Recognition of a NIPSNAP domain by an antibody Fv

The target is a NIPSNAP domain-containing protein from Pseudomonadota, or possibly one domain of it. Its site consists mainly of helical surfaces and neighbouring loops, with lysines among small and nonpolar side chains.

Target sequence: MIGVGRSAQIIGDPQAAMAFAASMTEHIKGWPGVQRATCWASLAGATGTVAWWLEMTDLAAFEALNTAIASDKTYWAKVTEARDKGYFAPQSFHDNLMRQVA

Starting heavy and light variable domains: VH: QVQLVQSGAEVKKPGESLKISCKGSGYTFTNYFIGWVRQKPGKGLEWVGIIFPGGSYKRYSPSFQGLVTFSADKSSSTAYLQWSSLQASDTAIYYCARLSPSGDDGERAVWGQGTTVTVSS VL: QSVLTQPPSASGTPGQRVTISCSGGSSNIGEFGVNWYQQLPATAPKLLIYNDDERPSGVSDRFSGSKSGTSASLAISGLQSVDEADYFCAARDSSSEDLLFGGGTKLTVL

The predicted pose of the binder on its target:
Amino acid sequence: MIGVGRSAQIIGDPQAAMAFAASMTEHIKGWPGVQRATCWASLAGATGTVAWWLEMTDLAAFEALNTAIASDKTYWAKVTEARDKGYFAPQSFHDNLMRQVA
Amino acid sequence: QVQLVQSGAEVKKPGESLKISCKGSGYTFTNYFIGWVRQKPGKGLEWVGIIFPGGSYKRYSPSFQGLVTFSADKSSSTAYLQWSSLQASDTAIYYCARLSPSGDDGERAVWGQGTTVTVSS
Amino acid sequence: QSVLTQPPSASGTPGQRVTISCSGGSSNIGEFGVNWYQQLPATAPKLLIYNDDERPSGVSDRFSGSKSGTSASLAISGLQSVDEADYFCAARDSSSEDLLFGGGTKLTVL
């Protein structure tokens, strides 16, 4: 199992940013090799943080996603929306790739 | 124009091997998943599984695990479905389909014409 | 037996509106988008609806999709003789990466 994490800071309208985050999560669930996709908002600590978490079958699934995503027009339309609406601070994105140990 | 062209009809006996092909054209073959779907005579559609020709990702439906093998040749833009030992119950039409990463992009949902496989003694 | 349940047949007369149902569960239709496929006799399936209610370019607006809970529906308005075909719903299941298909509905135009 491979875990893929991404976090970002909301700087625009929080309600709109969270609605966008939910919409992206629903789209990502449909990708082959994604077994689970969830999205989280901070309750304490770094206020205004949104985090996505994907559980993927293996590195082959992750490789396939990274290659095929260039052709996912819906994904890029959503990315363009988030950029144009200013939902997240561009320098706040943090990505993490993890393997399952237990 | 995006096309998937499948190999011609096959008539086989039980126990024989078979490899059928699905050639993609008009797009970047290594950027899309290829799904395989079976349709037995007079029956509905059944998911066989998926392959990503641009990498090593493959996933077989549990009903087909160990019964078929997927492969692809990047240089000829061709995906393959293969049996080592056919059974009469494998008689069906087999379709390949090009899928977007999400599998729901209507403009990019392209199906091959199908390959009819008949297995009888 | 299909996890996604469709009526085996449906019928209507030209100009009518016909609906075709697809029943599933919380782990498939309740969580993932539903696709609808049309299969004309001796042809490959054609995508009519994806993600519950979206139409691909080139598909008539006579076709529409909807979803409520774990049930999906395909509606065909202004029924025409060329609509006589088999119709399949499909959805992914969270318990696997498999695409599930409904058993299909044979639409007859009277």
């Amino acid at each position: 199992m491979i875990g893929v994490g991404r976090s970002a800071q909301i700087i625009g309208d929080p309600q709109a940013a969270m609605a966008f985050a939910a919409s992206m999560t629903e789209h990502i669930k449909g990708w082959p090799g994604v077994q689970r996709a969830t999205c989280w908002a901070s309750l304490a600590g770094a206020t205004g943080t949104v985090a996505w978490w994907l559980e993927m079958t293996d590195l082959a699934a992750f490789e396939a996603l990274n290659t095929a995503i260039a052709s996912d027009k819906t994904y890029w339309a959503k990315v363009t929306e988030a950029r144009d609406k200013g939902y997240f601070a561009p320098q706040s994105f943090h990505d993490n790739l993890m393997r399952q140990v237990a | 124009q995006v096309q998937l062209v499948q190999s011609g009809a096959e008539v086989k006996k039980p126990g024989e091997s078979l490899k059928i092909s699905c050639k993609g054209s008009g797009y970047t073959f290594t950027n899309y998943f290829i799904g395989w779907v079976r349709q037995k005579p007079g029956k509905g559609l059944e998911w066989v599984g998926i392959i990503f020709p641009g990498g090593s990702y493959k996933r077989y439906s549990p009903s087909f695990q160990g019964l078929v093998t997927f492969s692809a040749d990047k240089s000829s833009s061709t995906a393959y479905l293969q049996w080592s030992s056919l059974q009469a119950s494998d008689t069906a039409i087999y379709y390949c389909a090009r899928l977007s990463p999400s599998g729901d992009d209507g403009e990019r949902a392209v199906w091959g014409q199908g390959t009819t496989v008949t297995v009888s003694s | 037996q299909s996890v996604l349940t469709q009526p085996p047949s449906a019928s209507g007369t030209p100009g009518q509106r016909v609906t075709i149902s697809c029943s599933g569960g919380s782990s498939n239709i309740g969580e993932f988008g539903v696709n609808w496929y049309q299969q004309l006799p001796a042809t490959a399936p054609k995508l009519l609806i994806y993600n519950d209610d979206e139409r691909p370019s080139g598909v008539s607006d006579r076709f529409s999709g909807s979803k409520s809970g774990t049930s999906a529906s395909l509606a065909i308005s202004g029924l025409q003789s060329v609509d006589e075909a088999d119709y399949f719903c499909a959805a992914r299941d969270s318990s696997s990466e498999d695409l599930l298909f409904g058993g299909g509905t044979k639409l007859t135009v009277l």

Numbering is sequential along each chain; antibody residues are marked heavy or light, and all others are the target's. At the outset, the heavy chain covers the loop around Pro32 and the helix bearing Ala64 and Ala68, while the light chain meets Lys29. All structures and outcomes here are computed predictions, not measurements.

The first mutant, heavy P101R + light F32V, is predicted to weaken binding greatly. Heavy Pro101 originally rests against Trp31, Ala68 and Asp72, and light Phe32 against Lys29. The mutant cannot be placed reliably on the target. A long, charged arginine may fit poorly where a compact proline sits, though the lost aromatic ring could also matter.

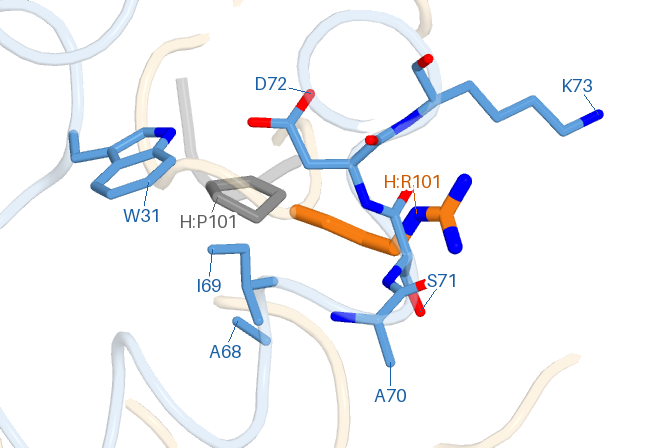
Heavy P101R overlaid on the earlier pose near Trp31, Ala68 and Asp72, with the old side chain gray, the new one orange and target residues blue. These views use one predicted model apiece and draw its polar contacts as dashes; the text goes by what most predictions agree on, which may be fewer bonds.

Heavy F52H + light E31D makes predicted binding much weaker. In the starting design, heavy Phe52 lies across Ala64, Thr67 and Ala68, and light Glu31 forms a salt bridge with Lys29. The new contacts are uncertain. Aspartate keeps the charge, so a polar histidine on a largely nonpolar patch seems the likelier cause.

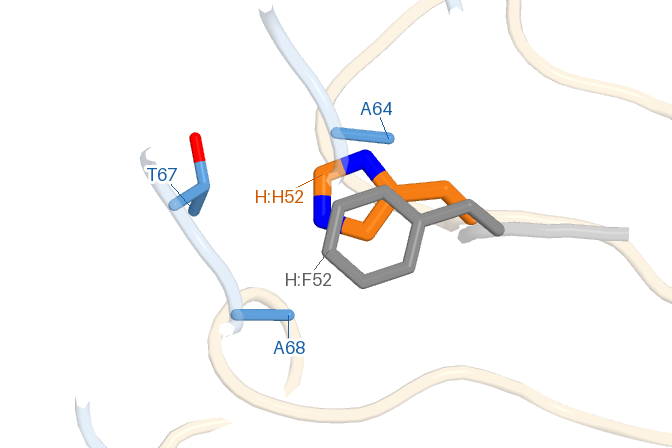
Heavy F52H beside Ala64, Thr67 and Ala68.

Modelled affinity after heavy F33W + heavy P101F stands far below that of the starting design. Heavy Phe33 spans Pro32 and Ala64, while heavy Pro101 sits by Trp31. Both replacements are larger, and the lack of a dependable pose suggests crowding between the target's loop and helix.

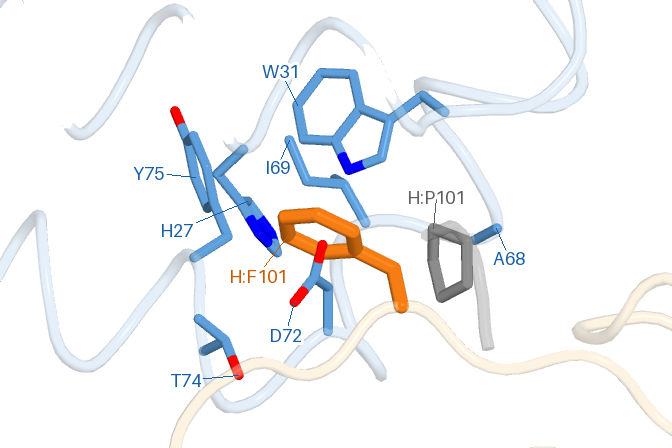
Heavy P101F overlaid on the earlier pose near Trp31, Ala68 and Asp72.

Compared with the starting design, the mutant carrying heavy F52I + light F32W shows a large loss of predicted affinity. Heavy Ile52 meets Ala61 and Ala64, giving up Thr67 and Ala68, and light Trp32 leaves Lys29 for His27, Gly30 and Trp31. The antibody shifts, and heavy Tyr57 loses Ala60 and Ala61. New hydrogen bonds from heavy Ser56 to Asp58 apparently do not compensate.

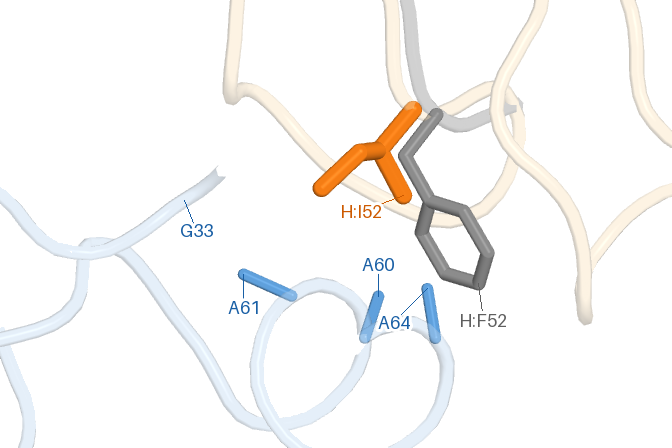
Heavy F52I near Ala61 and Ala64, with the old binder overlaid on the new pose.

The antibody is next altered by heavy A109G + light F32Y, and its predicted grip tightens. Light Tyr32 keeps the ring against Lys29 and also reaches Gly30. Heavy residue 109 makes no lasting contact in either form, and heavy Arg108 loses its contact with Lys73. The tyrosine's wider coverage may explain the gain, although glycine could help by changing loop flexibility. Both edits are carried forward in the best design so far.

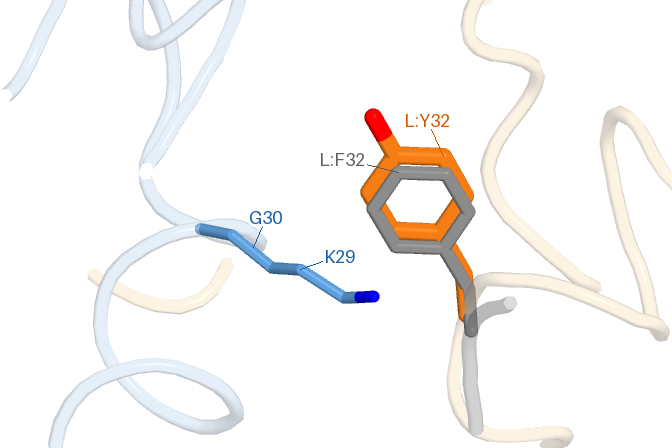
Light F32Y beside Lys29 and Gly30.

The expected effect of heavy I50L + heavy S102L + heavy E107Y + light Y32E is to weaken binding sharply. Beforehand, heavy Ile50 touches Pro32, heavy Ser102 grazes the Trp31 region, heavy Glu107 lies against Lys73, and light Tyr32 covers Lys29 and Gly30. No trustworthy pose emerges. Losing a ring beside one lysine and an acid beside another could be costly, as could the added bulk.

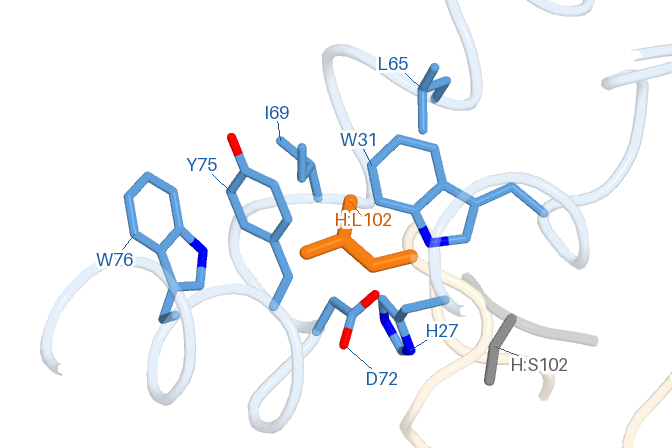
Heavy S102L overlaid on the earlier pose near His27, Trp31 and Asp72.

Heavy Y57F + heavy P101D + light E31I + light E97D makes modelled binding far weaker. Lacking the hydroxyl, heavy Phe57 loses the hydrogen bond to the Gly33 backbone, along with packing on Pro32 and Ala64. Heavy Asp101 trades Ala68 and Asp72 for Gly30, while light residues 31 and 97 lose hydrogen bonds to Lys29 and Gln35, respectively. Bonds gained at Ser71, Lys73 and Thr74 seem a poor exchange.

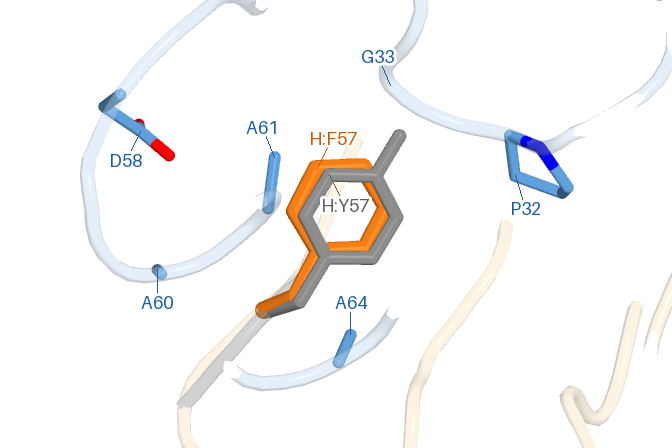
Heavy Y57F beside Pro32, Gly33, Ala60, Ala61 and Ala64.

Predicted affinity after heavy S56A + heavy Y57H + light Y32D + light R92Y falls far below that of the best design so far. Heavy Ser56 only brushes the target, but heavy Tyr57 and light Arg92 bond to the backbone at Gly33 and Gly30, and light Tyr32 packs nearby. The mutant's placement is unresolved, perhaps because several holds on one stretch are disturbed together.

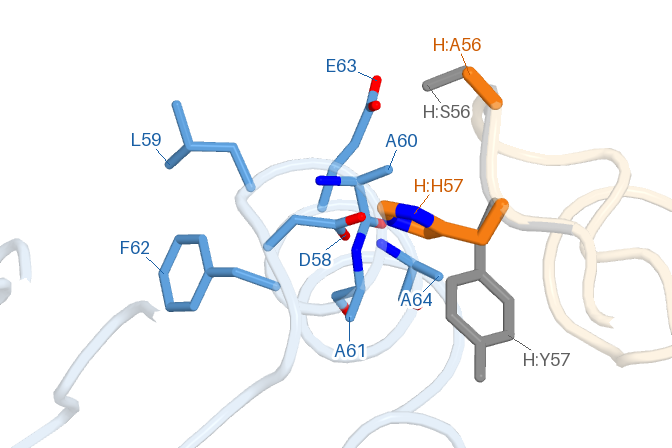
Heavy Y57H + heavy S56A overlaid on the earlier pose near Ala60, Glu63 and Ala64.

Against the best design so far, heavy Y57F + heavy R59F + heavy P101K + light E31S shows a steep loss of computed affinity. Heavy Arg59 has no regular partner to lose, and light Glu31 bonds to Lys29 through its own backbone. With no reliable pose, suspicion falls on the missing tyrosine hydroxyl and on a long lysine replacing proline beside Ala68.

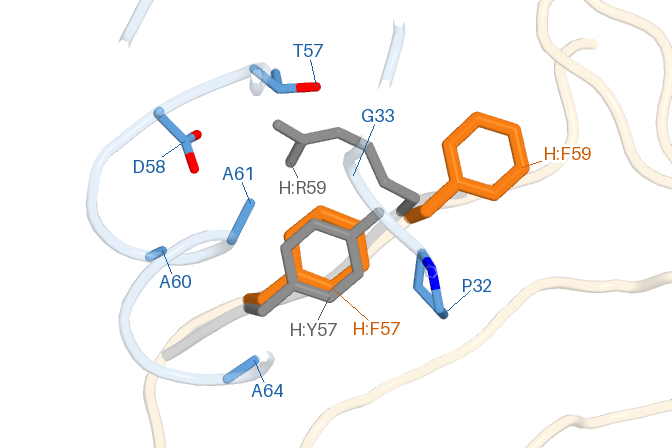
Heavy Y57F + heavy R59F overlaid on the earlier pose near Pro32, Gly33 and Asp58.

The antibody then takes heavy F33S + heavy S56G, and its modelled grip loosens greatly. Heavy Ser56 scarcely reaches Ala60 and Glu63, whereas heavy Phe33 bridges Pro32 and Ala64. The new arrangement is uncertain, but serine is probably too small to fill the ring's space, and glycine may slacken its own loop.

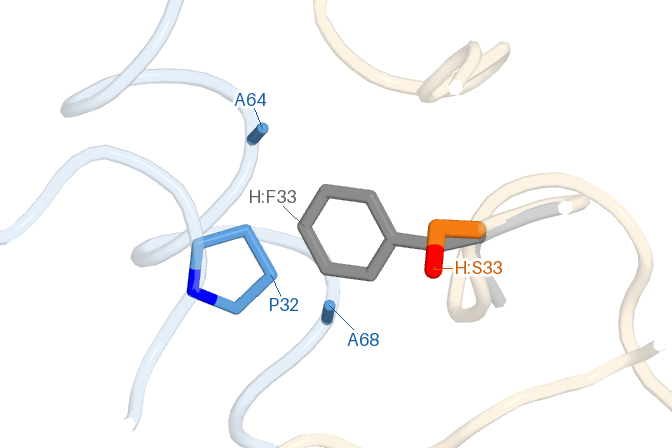
Heavy F33S overlaid on the earlier pose near Pro32, Ala64 and Ala68.

Heavy Y32S + heavy R59T is predicted to weaken binding severely. Heavy Ser32 loses the tyrosine's contact with Ser71, and heavy residue 59 has no consistent partner before or after. The antibody moves: heavy Ser102 gains Asp72, but heavy Tyr57 loses Pro32 and its bond to Gly33. Either replaced residue may therefore help position distant contacts.

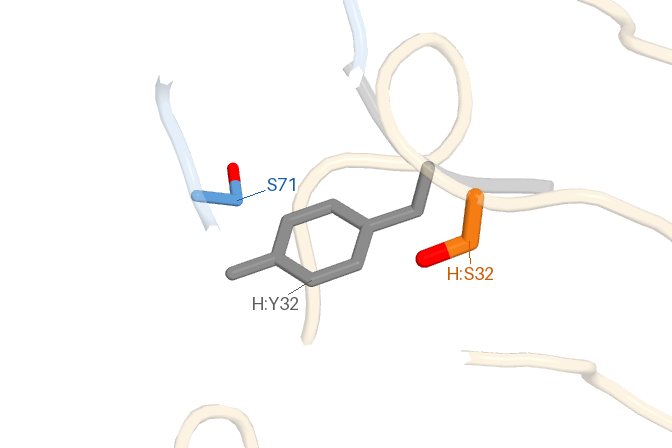
Heavy Y32S beside Ser71.

Heavy F33Y + light E31D + light R92K + light S96G makes predicted binding stronger. Heavy Tyr33 retains Pro32 and Ala64, adds Ala68 and hydrogen-bonds to the Leu65 backbone. Light Asp31 forms a salt bridge with Lys29 in place of a backbone hydrogen bond, light Lys92 preserves the bond to Gly30, and light Gly96 now skims Gly30 and Trp31. Elsewhere, heavy Ser100 meets Ser71, heavy Ser102 bonds to Asp72, and light Glu97 switches from Gln35 to the Gly33 backbone. Adding polar contacts while keeping the packing plausibly explains the gain, though no edit is tested alone. All four are carried forward.

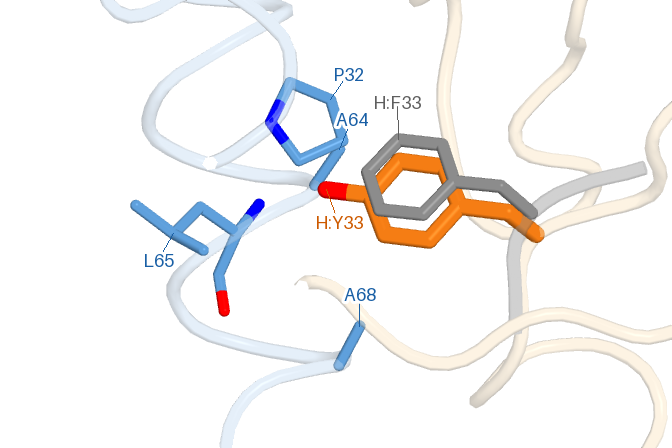
Heavy F33Y beside Pro32, Ala64, Leu65 and Ala68.

Expected affinity after heavy Y32L + heavy Y57D stands far below that of the best design so far. One ring is removed from Ser71 and another from the surface formed by Pro32, Gly33, Ala60, Ala61 and Ala64. No convincing pose results. Aspartate probably suits that surface poorly, since burying an unpaired charge is costly.

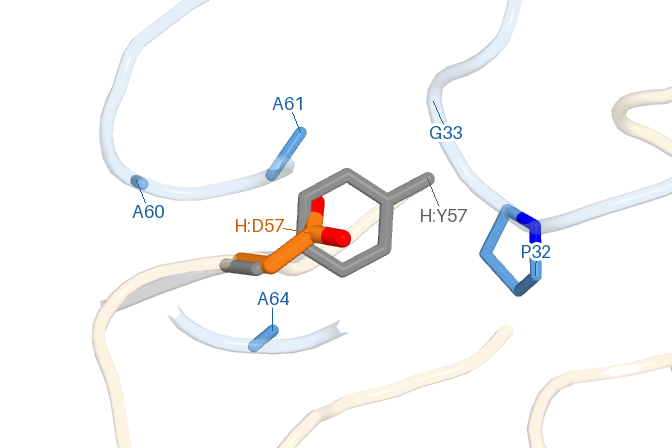
Heavy Y57D overlaid on the earlier pose near Pro32, Gly33 and Ala61.

Relative to the best design so far, the mutant with heavy Y57W + light S95K shows a large drop in predicted affinity. Heavy Trp57 keeps Pro32, Ala60 and Ala61 but loses Ala64 and the Gly33 bond. Light residue 95 stays marginal, moving from Val34 to Gln35. The Lys29 salt bridge and the bonds to Gly30 and Asp72 also vanish, suggesting that a bigger ring cannot reproduce tyrosine's fit.

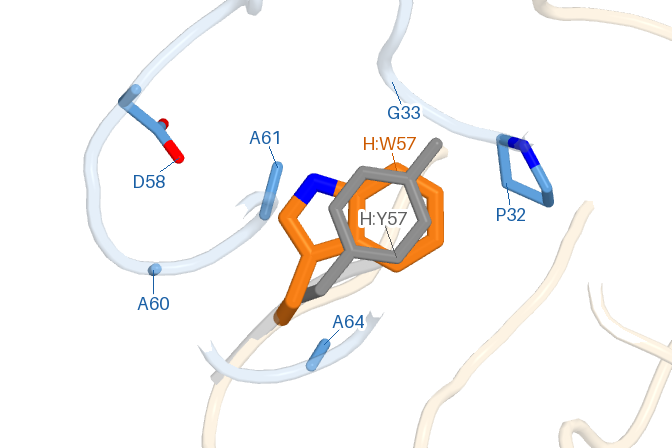
Heavy Y57W beside Pro32, Gly33, Ala60 and Ala61.

The antibody is altered by heavy Y32S + heavy Y57V + heavy S102Q + light D31E, and its computed grip becomes much looser. Heavy Val57 keeps only Ala60, heavy Ser32 and heavy Gln102 let go of Ser71 and Asp72, and light Glu31 hardly reaches Lys29. The pose changes, costing heavy Tyr33 its bond to Leu65. New contacts, including a salt bridge from heavy Arg59 to Asp58, appear insufficient to offset these losses.

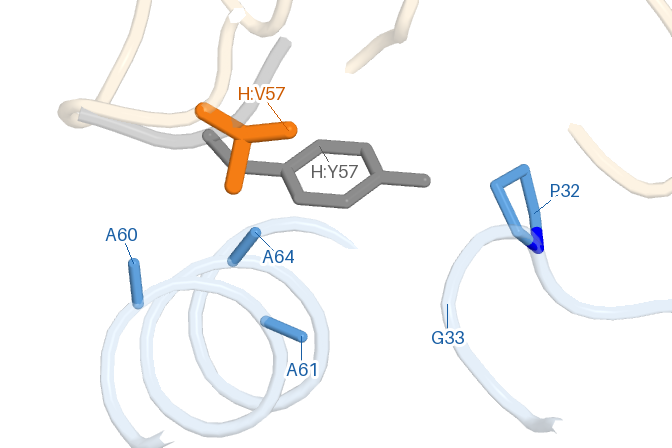
Heavy Y57V beside Pro32, Gly33 and Ala60.

The best design overall carries heavy F33Y + heavy A109G + light E31D + light F32Y + light R92K + light S96G. It is predicted to bind far better than the starting antibody, through a confidently modelled interface.

Final sequence: VH: QVQLVQSGAEVKKPGESLKISCKGSGYTFTNYYIGWVRQKPGKGLEWVGIIFPGGSYKRYSPSFQGLVTFSADKSSSTAYLQWSSLQASDTAIYYCARLSPSGDDGERGVWGQGTTVTVSS VL: QSVLTQPPSASGTPGQRVTISCSGGSSNIGDYGVNWYQQLPATAPKLLIYNDDERPSGVSDRFSGSKSGTSASLAISGLQSVDEADYFCAAKDSSGEDLLFGGGTKLTVL

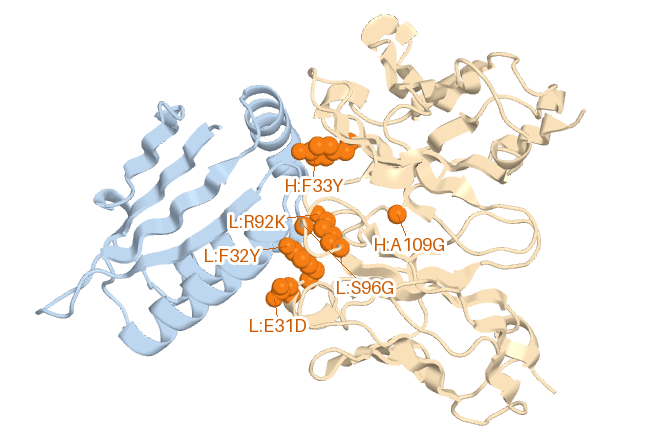
The final complex, with the target pale blue, the antibody pale orange and side chains that differ from the start as orange spheres.

For this target, the predictions favor aromatic rings over Pro32 and the alanine-rich helix: phenylalanine at heavy 52, and tyrosines at heavy 33 and 57 that also bond to the target's backbone. They favor a compact proline at heavy 101, and tyrosines at heavy 32 against Ser71 and at light 32 against Lys29 and Gly30. Around this packing, acids at light 31 and heavy 107 pair with Lys29 and Lys73, while light Lys92, light Glu97 and heavy Ser102 supply hydrogen bonds.

The predictions disfavor replacing heavy Tyr57, putting bulk or charge at heavy 101, and exchanging the interface rings for small residues, acids or tryptophan. Because every mutant combines edits, these preferences remain inferences. Their common thread is to preserve the existing packing and add polar contacts through modest changes in shape.